# Side-chain requirements of a minibinder against a Streptomyces DUF1579 protein

The binder covers a surface of a Streptomyces DUF1579 domain-containing protein where aromatic side chains and prolines lie among acidic residues, mostly on loops and short helices. All structures and binding outcomes described here come from computation, and none has been measured.

Target sequence: MYDEVPALRDAKRADIAGSWLCVDHTEVTLRPDGKAVIHLLDGQEFDFDDRWRLSGTGTWELTDERMGWNDGQHVRVALTSRTASATRAPGPAEPRDELTERAPAPDAYTWTFELRRDNREELELYFFFGDPDSRSTYVLRRKQP

Starting 68-residue binder: SRVSREAVRERLRKAARRPRMREVLEELVERIGEERLLRIAREYVEQGMQAYQFARALIDLERRLAAQ

Folding the sequences together gives this model.
């Protein structure tokens, strides 16, 4: 049995709409009309190791579709119109490149973000990446006014 | 719709880029063969497992088989 962050089930679309930030200039804007605007968002899960970052537009939704053993709400963000791609420099904790074949940046991609609250009860959108034993998370935090 | 065999292979290939997962997957292939590994991995993907859950399930499978 795995020790997981408690699933959220009470978020509303209004809680999710807005702009979200991560490090290295990542910004994701989730508009109330369901449009998503994506700037320099990294691949999730195993795709993080390909080091591509995508910018473009698409759609988003708040869903409660089950994801493995996690039955809380998720935010699905689909990039359907790519405007740019970039390559992230390898970090000190990333695998060695000489042994890794990296996939090219895709033209379309869908992220599935899990939801949690931090110790101040502020909502965070996140996904896991990297070594599963490290449980590293890629965390988007709401842009402050 | 059903997850394709190619999608499962690609997920396993990307997982194997991590040394711990490569070792686990090599042991699994040795113990049960690639075909059965693909069927099990497809079941995990069809359940909607994210990468952490997928990796943990494969690690647990290898440990259970190694204990036999």
């Amino acid at each position: 049995m795995y020790d997981e962050v408690p699933a959220l089930r009470d978020a509303k679309r209004a809680d999710i709409a807005g702009s979200w930030l991560c490090v290295d200039h990542t910004e994701v804007t989730l508009r109330p009309d369901g449009k998503a605007v994506i700037h320099l968002l990294d691949g999730q899960e195993f795709d993080f190791d390909d080091r591509w970052r995508l910018s473009g537009t698409g759609t988003w939704e708040l869903t409660d579709e089950r994801m493995g053993w996690n039955d809380g709400q998720h935010v699905r963000v689909a990039l359907t119109s790519r405007t740019a791609s970039a390559t992230r420099a390898p970090g000190p904790a990333e695998p060695r490149d000489e042994l890794t074949e990296r996939a090219p940046a895709p033209d379309a991609y869908t992220w599935t973000f899990e939801l949690r609250r931090d110790n101040r009860e502020e909502l965070e959108l996140y996904f896991f990446f990297g070594d599963p034993d490290s449980r590293s998370t890629y965390v988007l935090r709401r842009k402050q006014p | 719709s059903r997850v394709s065999r190619e999608a499962v292979r690609e997920r396993l290939r990307k997982a194997a880029r991590r040394p711990r997962m490569r070792e686990v997957l090599e042991e699994l292939v040795e113990r049960i063969g690639e075909e059965r590994l693909l069927r099990i991995a497809r079941e995990y993907v069809e359940q909607g497992m994210q990468a952490y859950q997928f990796a943990r399930a494969l690690i647990d499978l290898e440990r259970r088989l190694a204990a036999q």

The binder's first helix faces target Phe46, Asp47 and Asp50, while its fourth reaches target Tyr2, Trp69 and Pro132. Each variant changes the binder and is compared with the baseline, the best design up to that point.

## 1. Tyr52Gln

Tyr52Gln greatly weakens predicted binding. On the fourth helix, the tyrosine packs against target Tyr2, Phe128, Pro132 and Arg135 and hydrogen-bonds to the arginine. Glutamine yields no reliable placement of the binder, suggesting that a polar side chain cannot stand in for the broad ring.

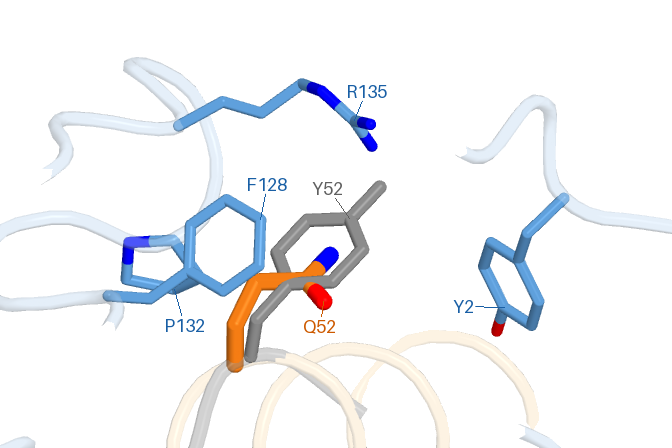
Tyr52Gln overlaid on the earlier pose, with the old side chain gray, the new one orange, and target Tyr2, Phe128, Pro132 and Arg135 blue. Only one of the repeated predictions is pictured each time, with dashes for its possible hydrogen bonds; the text counts only contacts that most of the models share.

## 2. Ala57Gln

Ala57Gln leaves the modelled interface about as good as before. This fourth-helix alanine has no persistent target contact, whereas glutamine reaches target Trp69. Binder Arg56 also comes near target Arg135, and repulsion between them may offset the added packing.

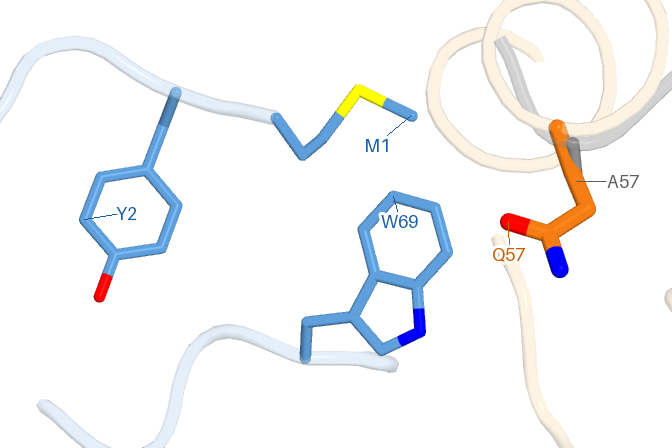
Ala57Gln beside target Met1, Tyr2 and Trp69.

## 3. Lys14Arg

Lys14Arg is disfavored by the calculation. Either side chain forms salt bridges from the first helix to target Asp47 and Asp50, and binder Arg17 even gains packing against target Leu99. The contacts do not explain the preference for lysine.

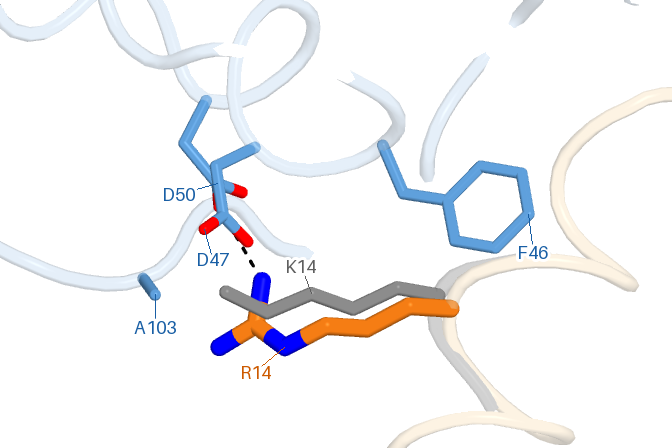
Lys14Arg with target Phe46, Asp47, Asp50 and Ala103.

## 4. Arg20Lys

With Arg20Lys, predicted binding is essentially unchanged. Lysine preserves the salt bridge from the second helix to target Asp133, so either positive group appears adequate. Binder Tyr52 loses its hydrogen bond to target Arg135 at no evident cost.

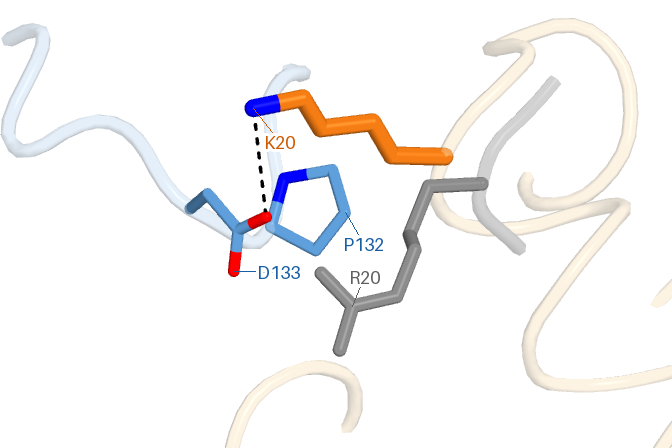
Arg20Lys near target Pro132 and Asp133.

## 5. Gln47Lys

The calculation is indifferent to Gln47Lys. This third-helix position hydrogen-bonds to target Gly68 backbone to backbone, which lysine can do equally well. Elsewhere, binder Tyr52 loses its packing against target Pro132, and binder Arg56 approaches target Arg135.

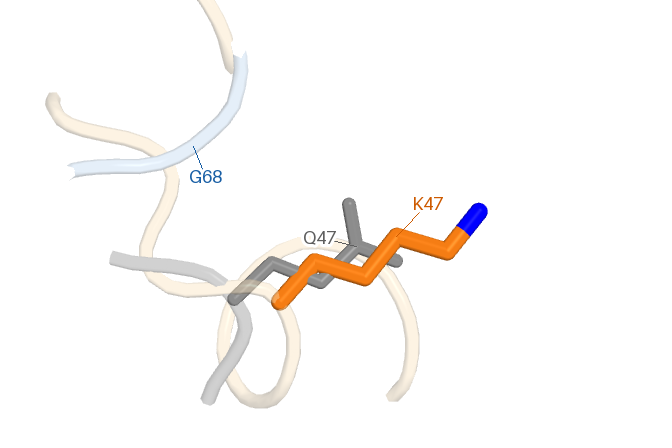
Gln47Lys next to target Gly68.

## 6. Ala15Val and Arg20His

Under Ala15Val and Arg20His, the modelled interface deteriorates. The first-helix alanine rests against target Phe46, but the bulkier valine only grazes it. Histidine, usually uncharged, gives up the salt bridge to target Asp133. Despite some new packing nearby, binder Lys14 also loses target Asp50, and binder Arg17 loses its hydrogen bond to the backbone of target Phe46. Either change could be responsible.

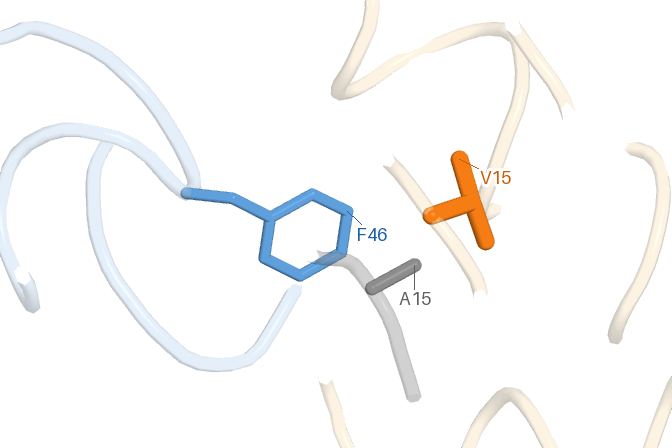
Ala15Val beside target Phe46.

## 7. Arg18Tyr and Asp60Val

With Arg18Tyr and Asp60Val, the modelled interface improves, and both changes enter the baseline. In the loop after the first helix, arginine forms a salt bridge with target Asp49 and packs against target Pro95 and Gly130. Tyrosine hydrogen-bonds to the same aspartate while lying against target Phe46, Gly130, Asp131 and Pro132, plausibly a good match for a ring with a polar tip.

On the fourth helix, Asp60 only brushes target Tyr2, and valine makes no lasting contact. Removing a negative charge near an acidic target could also help, so the credit cannot be divided.

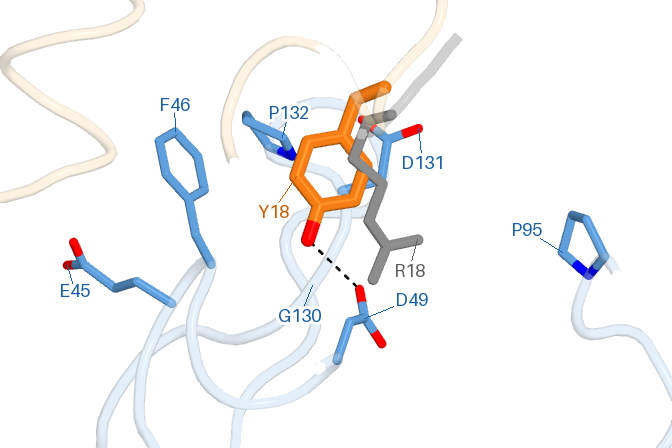
Arg18Tyr among target Phe46, Asp49, Gly130, Asp131 and Pro132.

## 8. Ala57Ser

Ala57Ser strengthens predicted binding and is carried forward. Serine makes only marginal contact with target Trp69, where alanine had no consistent partner. Elsewhere, binder Arg11 gains a salt bridge to target Glu45 and binder Gln47 and Gly48 gain backbone hydrogen bonds to target Gly68, while binder Tyr52 and Gln53 lose contacts. Since glutamine packed against the tryptophan without benefit, the gain may be an indirect effect on how the binder sits.

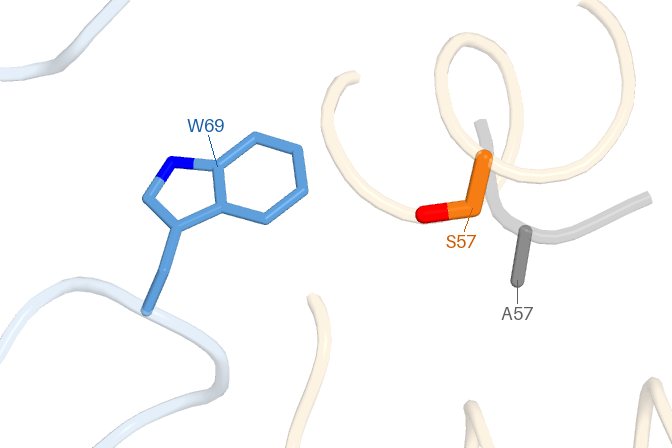
Ala57Ser near target Trp69.

## 9. Arg20Tyr and Tyr52Leu

The pair Arg20Tyr and Tyr52Leu is strongly disfavored by the calculation. Tyr20 merely packs against target Asp133, replacing a salt bridge. Tyr52 lies against target Val5 and Phe128 in the baseline, whereas leucine touches a wider patch including target Phe46, Trp69 and Pro132. The binder shifts, however, and its Arg11 loses target Glu45 and Phe46. Leucine's additional contacts may therefore reflect displacement more than fit, though neither change is isolated.

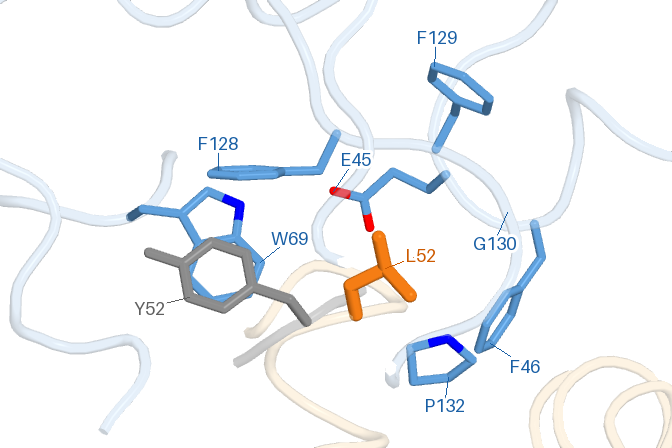
Tyr52Leu among target Glu45, Phe46, Trp69, Phe128, Phe129 and Pro132.

## 10. Arg17Gln and Tyr52Ala

Predicted binding is much weaker with Arg17Gln and Tyr52Ala. In the baseline, first-helix Arg17 pairs with target Asp50 and hydrogen-bonds to the backbone of target Phe46, while Tyr52 packs against target Val5 and Phe128. With both the charge and the ring removed, the model finds no dependable arrangement, and either loss might suffice.

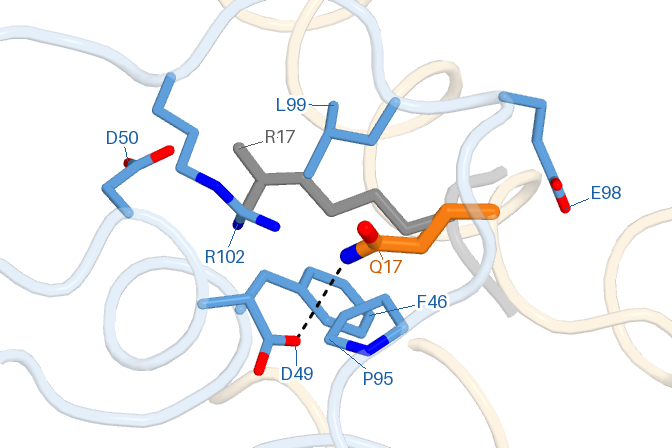
Arg17Gln with target Phe46, Asp49, Asp50 and Arg102.

## 11. Gln47Leu

Gln47Leu makes little difference to predicted binding. The backbone hydrogen bond to target Gly68 persists, as it did with lysine. Polar, charged and hydrophobic side chains all serve here, probably because the main chain makes the contact.

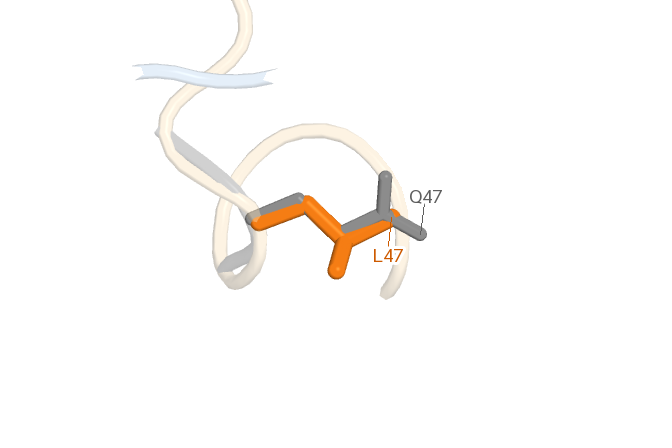
Gln47Leu, with no target residue near enough to be drawn.

## 12. Gln50Glu

Gln50Glu makes the modelled interface deteriorate sharply. From the loop before the fourth helix, glutamine packs against target Glu45 and hydrogen-bonds to target Glu114. Glutamate has nearly the same shape but trades a hydrogen-bond donor for a negative charge. Repulsion from the two target acids likely explains why no credible complex emerges.

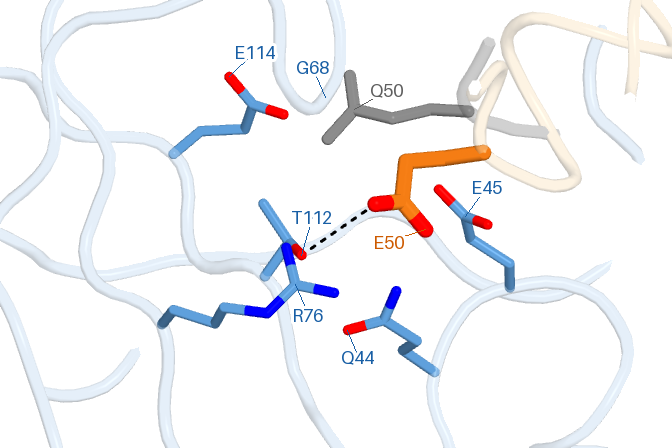
Gln50Glu near target Glu45, Arg76, Thr112 and Glu114.

## 13. Arg17Asn

Arg17Asn is heavily disfavored by the calculation, which leaves the binder's placement uncertain. Asparagine is neutral and probably too short to reproduce arginine's links to target Asp50 and the backbone of target Phe46. Since Tyr52 is retained, this variant shows that replacing Arg17 can be damaging by itself.

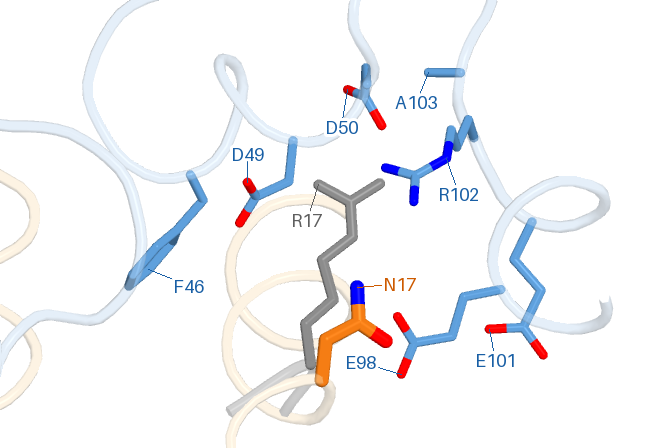
Arg17Asn with target Phe46, Asp49, Asp50 and Glu101.

## 14. Arg20Ala and Ala55Glu

Combining Arg20Ala with Ala55Glu weakens predicted binding severely, and no convincing pose remains. Alanine cannot form the salt bridge to target Asp133. On the fourth helix, glutamate brings bulk and charge to a spot where alanine fits against target Pro132, between two target aspartates. Both are plausible causes.

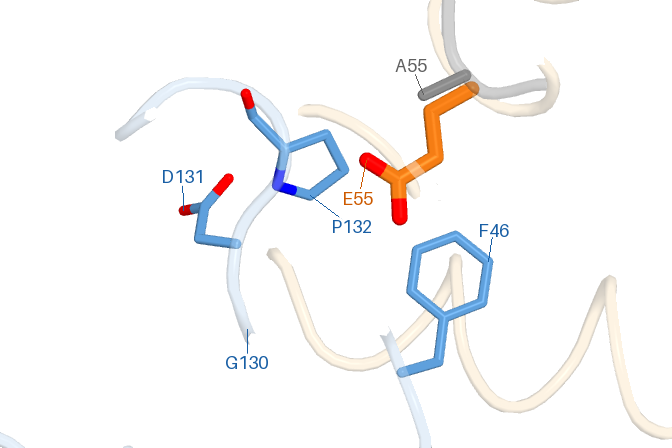
Ala55Glu overlaid on the earlier pose, beside target Phe46, Gly130, Asp131 and Pro132.

## 15. Arg22Trp

With Arg22Trp, the modelled interface is far poorer. Neither side chain at this second-helix position holds a target contact, yet the binder moves and its Tyr52 leaves target Val5 and Phe128. The effect appears indirect, and the contacts do not reveal its cause.

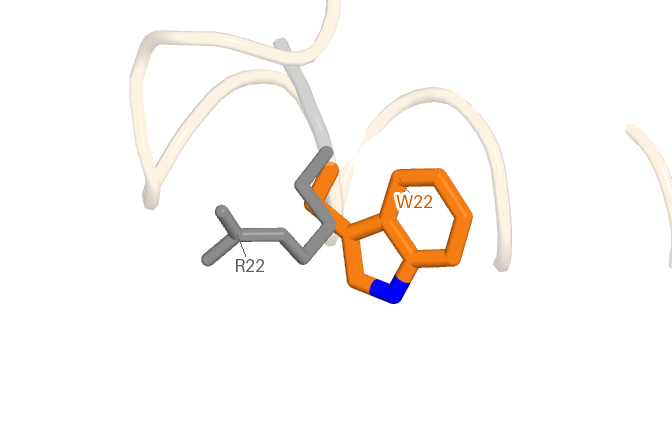
Arg22Trp, with the old binder superimposed on the new pose and no target residue close enough to draw.

## 16. Gln50Asn

Gln50Asn is favored by the calculation and joins the baseline. The shorter amide keeps the hydrogen bond to target Glu114 but no longer packs against target Glu45. Binder Tyr52 regains its hydrogen bond to target Arg135 and leaves target Val5. Together with the glutamate result, this suggests that the site prefers a neutral donor, and that a compact one fits better.

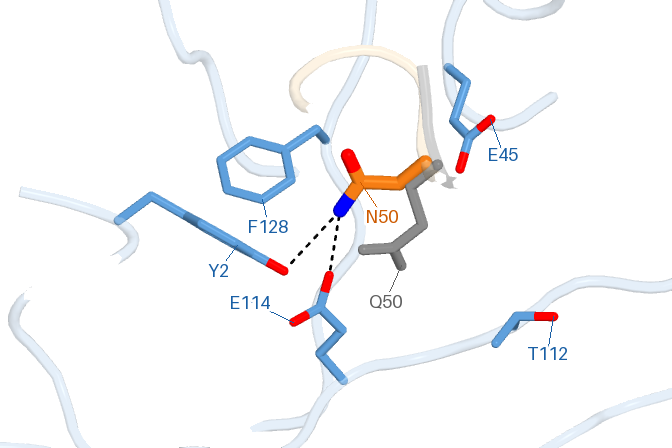
Gln50Asn among target Tyr2, Glu45, Thr112, Glu114 and Phe128.

## 17. Arg11Asp

Predicted binding falls steeply with Arg11Asp. The first-helix arginine forms a salt bridge with target Glu45 and packs against target Phe46, whereas aspartate does neither and is presumably repelled by the acid. The disturbance spreads: binder Asn50 switches from target Glu114 to Glu45, and binder Lys14 loses target Asp50.

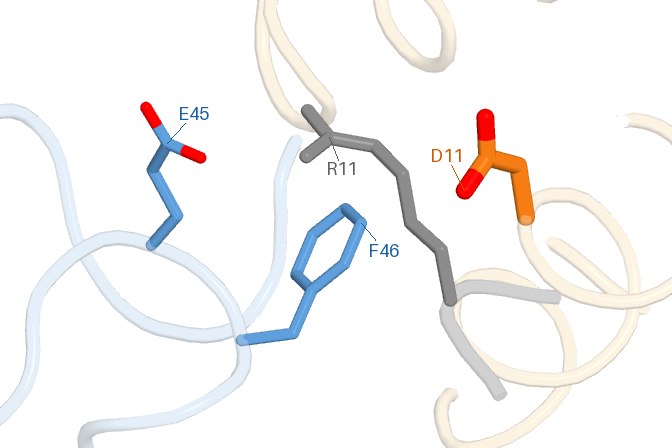
Arg11Asp near target Glu45 and Phe46.

## 18. Arg17Glu and Tyr52Ile

Arg17Glu with Tyr52Ile is strongly disfavored by the calculation, and the complex cannot be modelled reliably. Glutamate reverses the charge of a residue that pairs with target Asp50 and hydrogen-bonds to the backbones of target Phe46 and Glu101. Isoleucine lacks the ring and hydroxyl that engage target Tyr2 and Arg135. Each position has proved sensitive alone, so both may contribute.

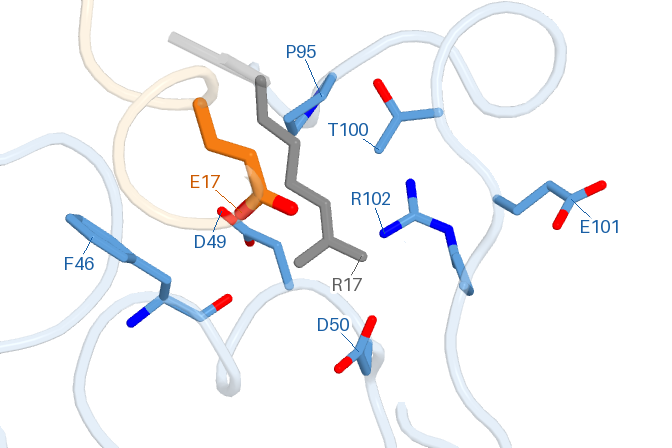
Arg17Glu overlaid on the earlier pose, with target Phe46, Asp49, Asp50 and Glu101.

## The resulting design and what the target favors

The best design is variant 16, which carries Arg18Tyr, Gln50Asn, Ala57Ser and Asp60Val. Its interface is modelled with confidence, and its predicted binding is far stronger than that of the starting binder.

Final sequence: SRVSREAVRERLRKAARYPRMREVLEELVERIGEERLLRIAREYVEQGMNAYQFARSLIVLERRLAAQ

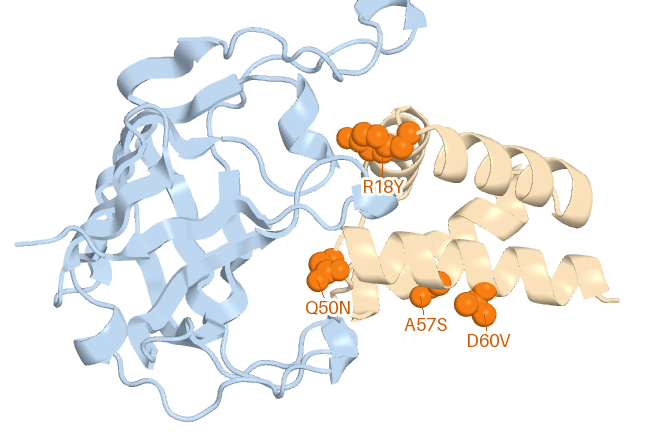
The final complex, with the target pale blue, the binder pale orange, and side chains that differ from the start as orange spheres.

The predictions favor positive charge facing the target's acids: binder Arg11 at Glu45, Lys14 at Asp47 and Asp50, Arg17 at Asp50, and arginine or lysine at position 20 for Asp133. They also favor close packing around target Phe46 and Pro132, supplied by binder Ala15, Tyr18, Ala51, Phe54 and Ala55, although tyrosine at 18 is tested only together with Val60. Binder position 52 is best served by tyrosine, position 50 by a short neutral donor for target Glu114, and position 57 by serine. Position 47 binds through its backbone and tolerates varied side chains.

The calculations argue against acids at binder positions 11 and 50, replacement of Arg17 or Tyr52, arginine at 14, and tryptophan at 22, even though that position makes no lasting target contact. On the weaker evidence of paired changes, they also discourage enlarging Ala15 or Ala55 and removing the charge at position 20.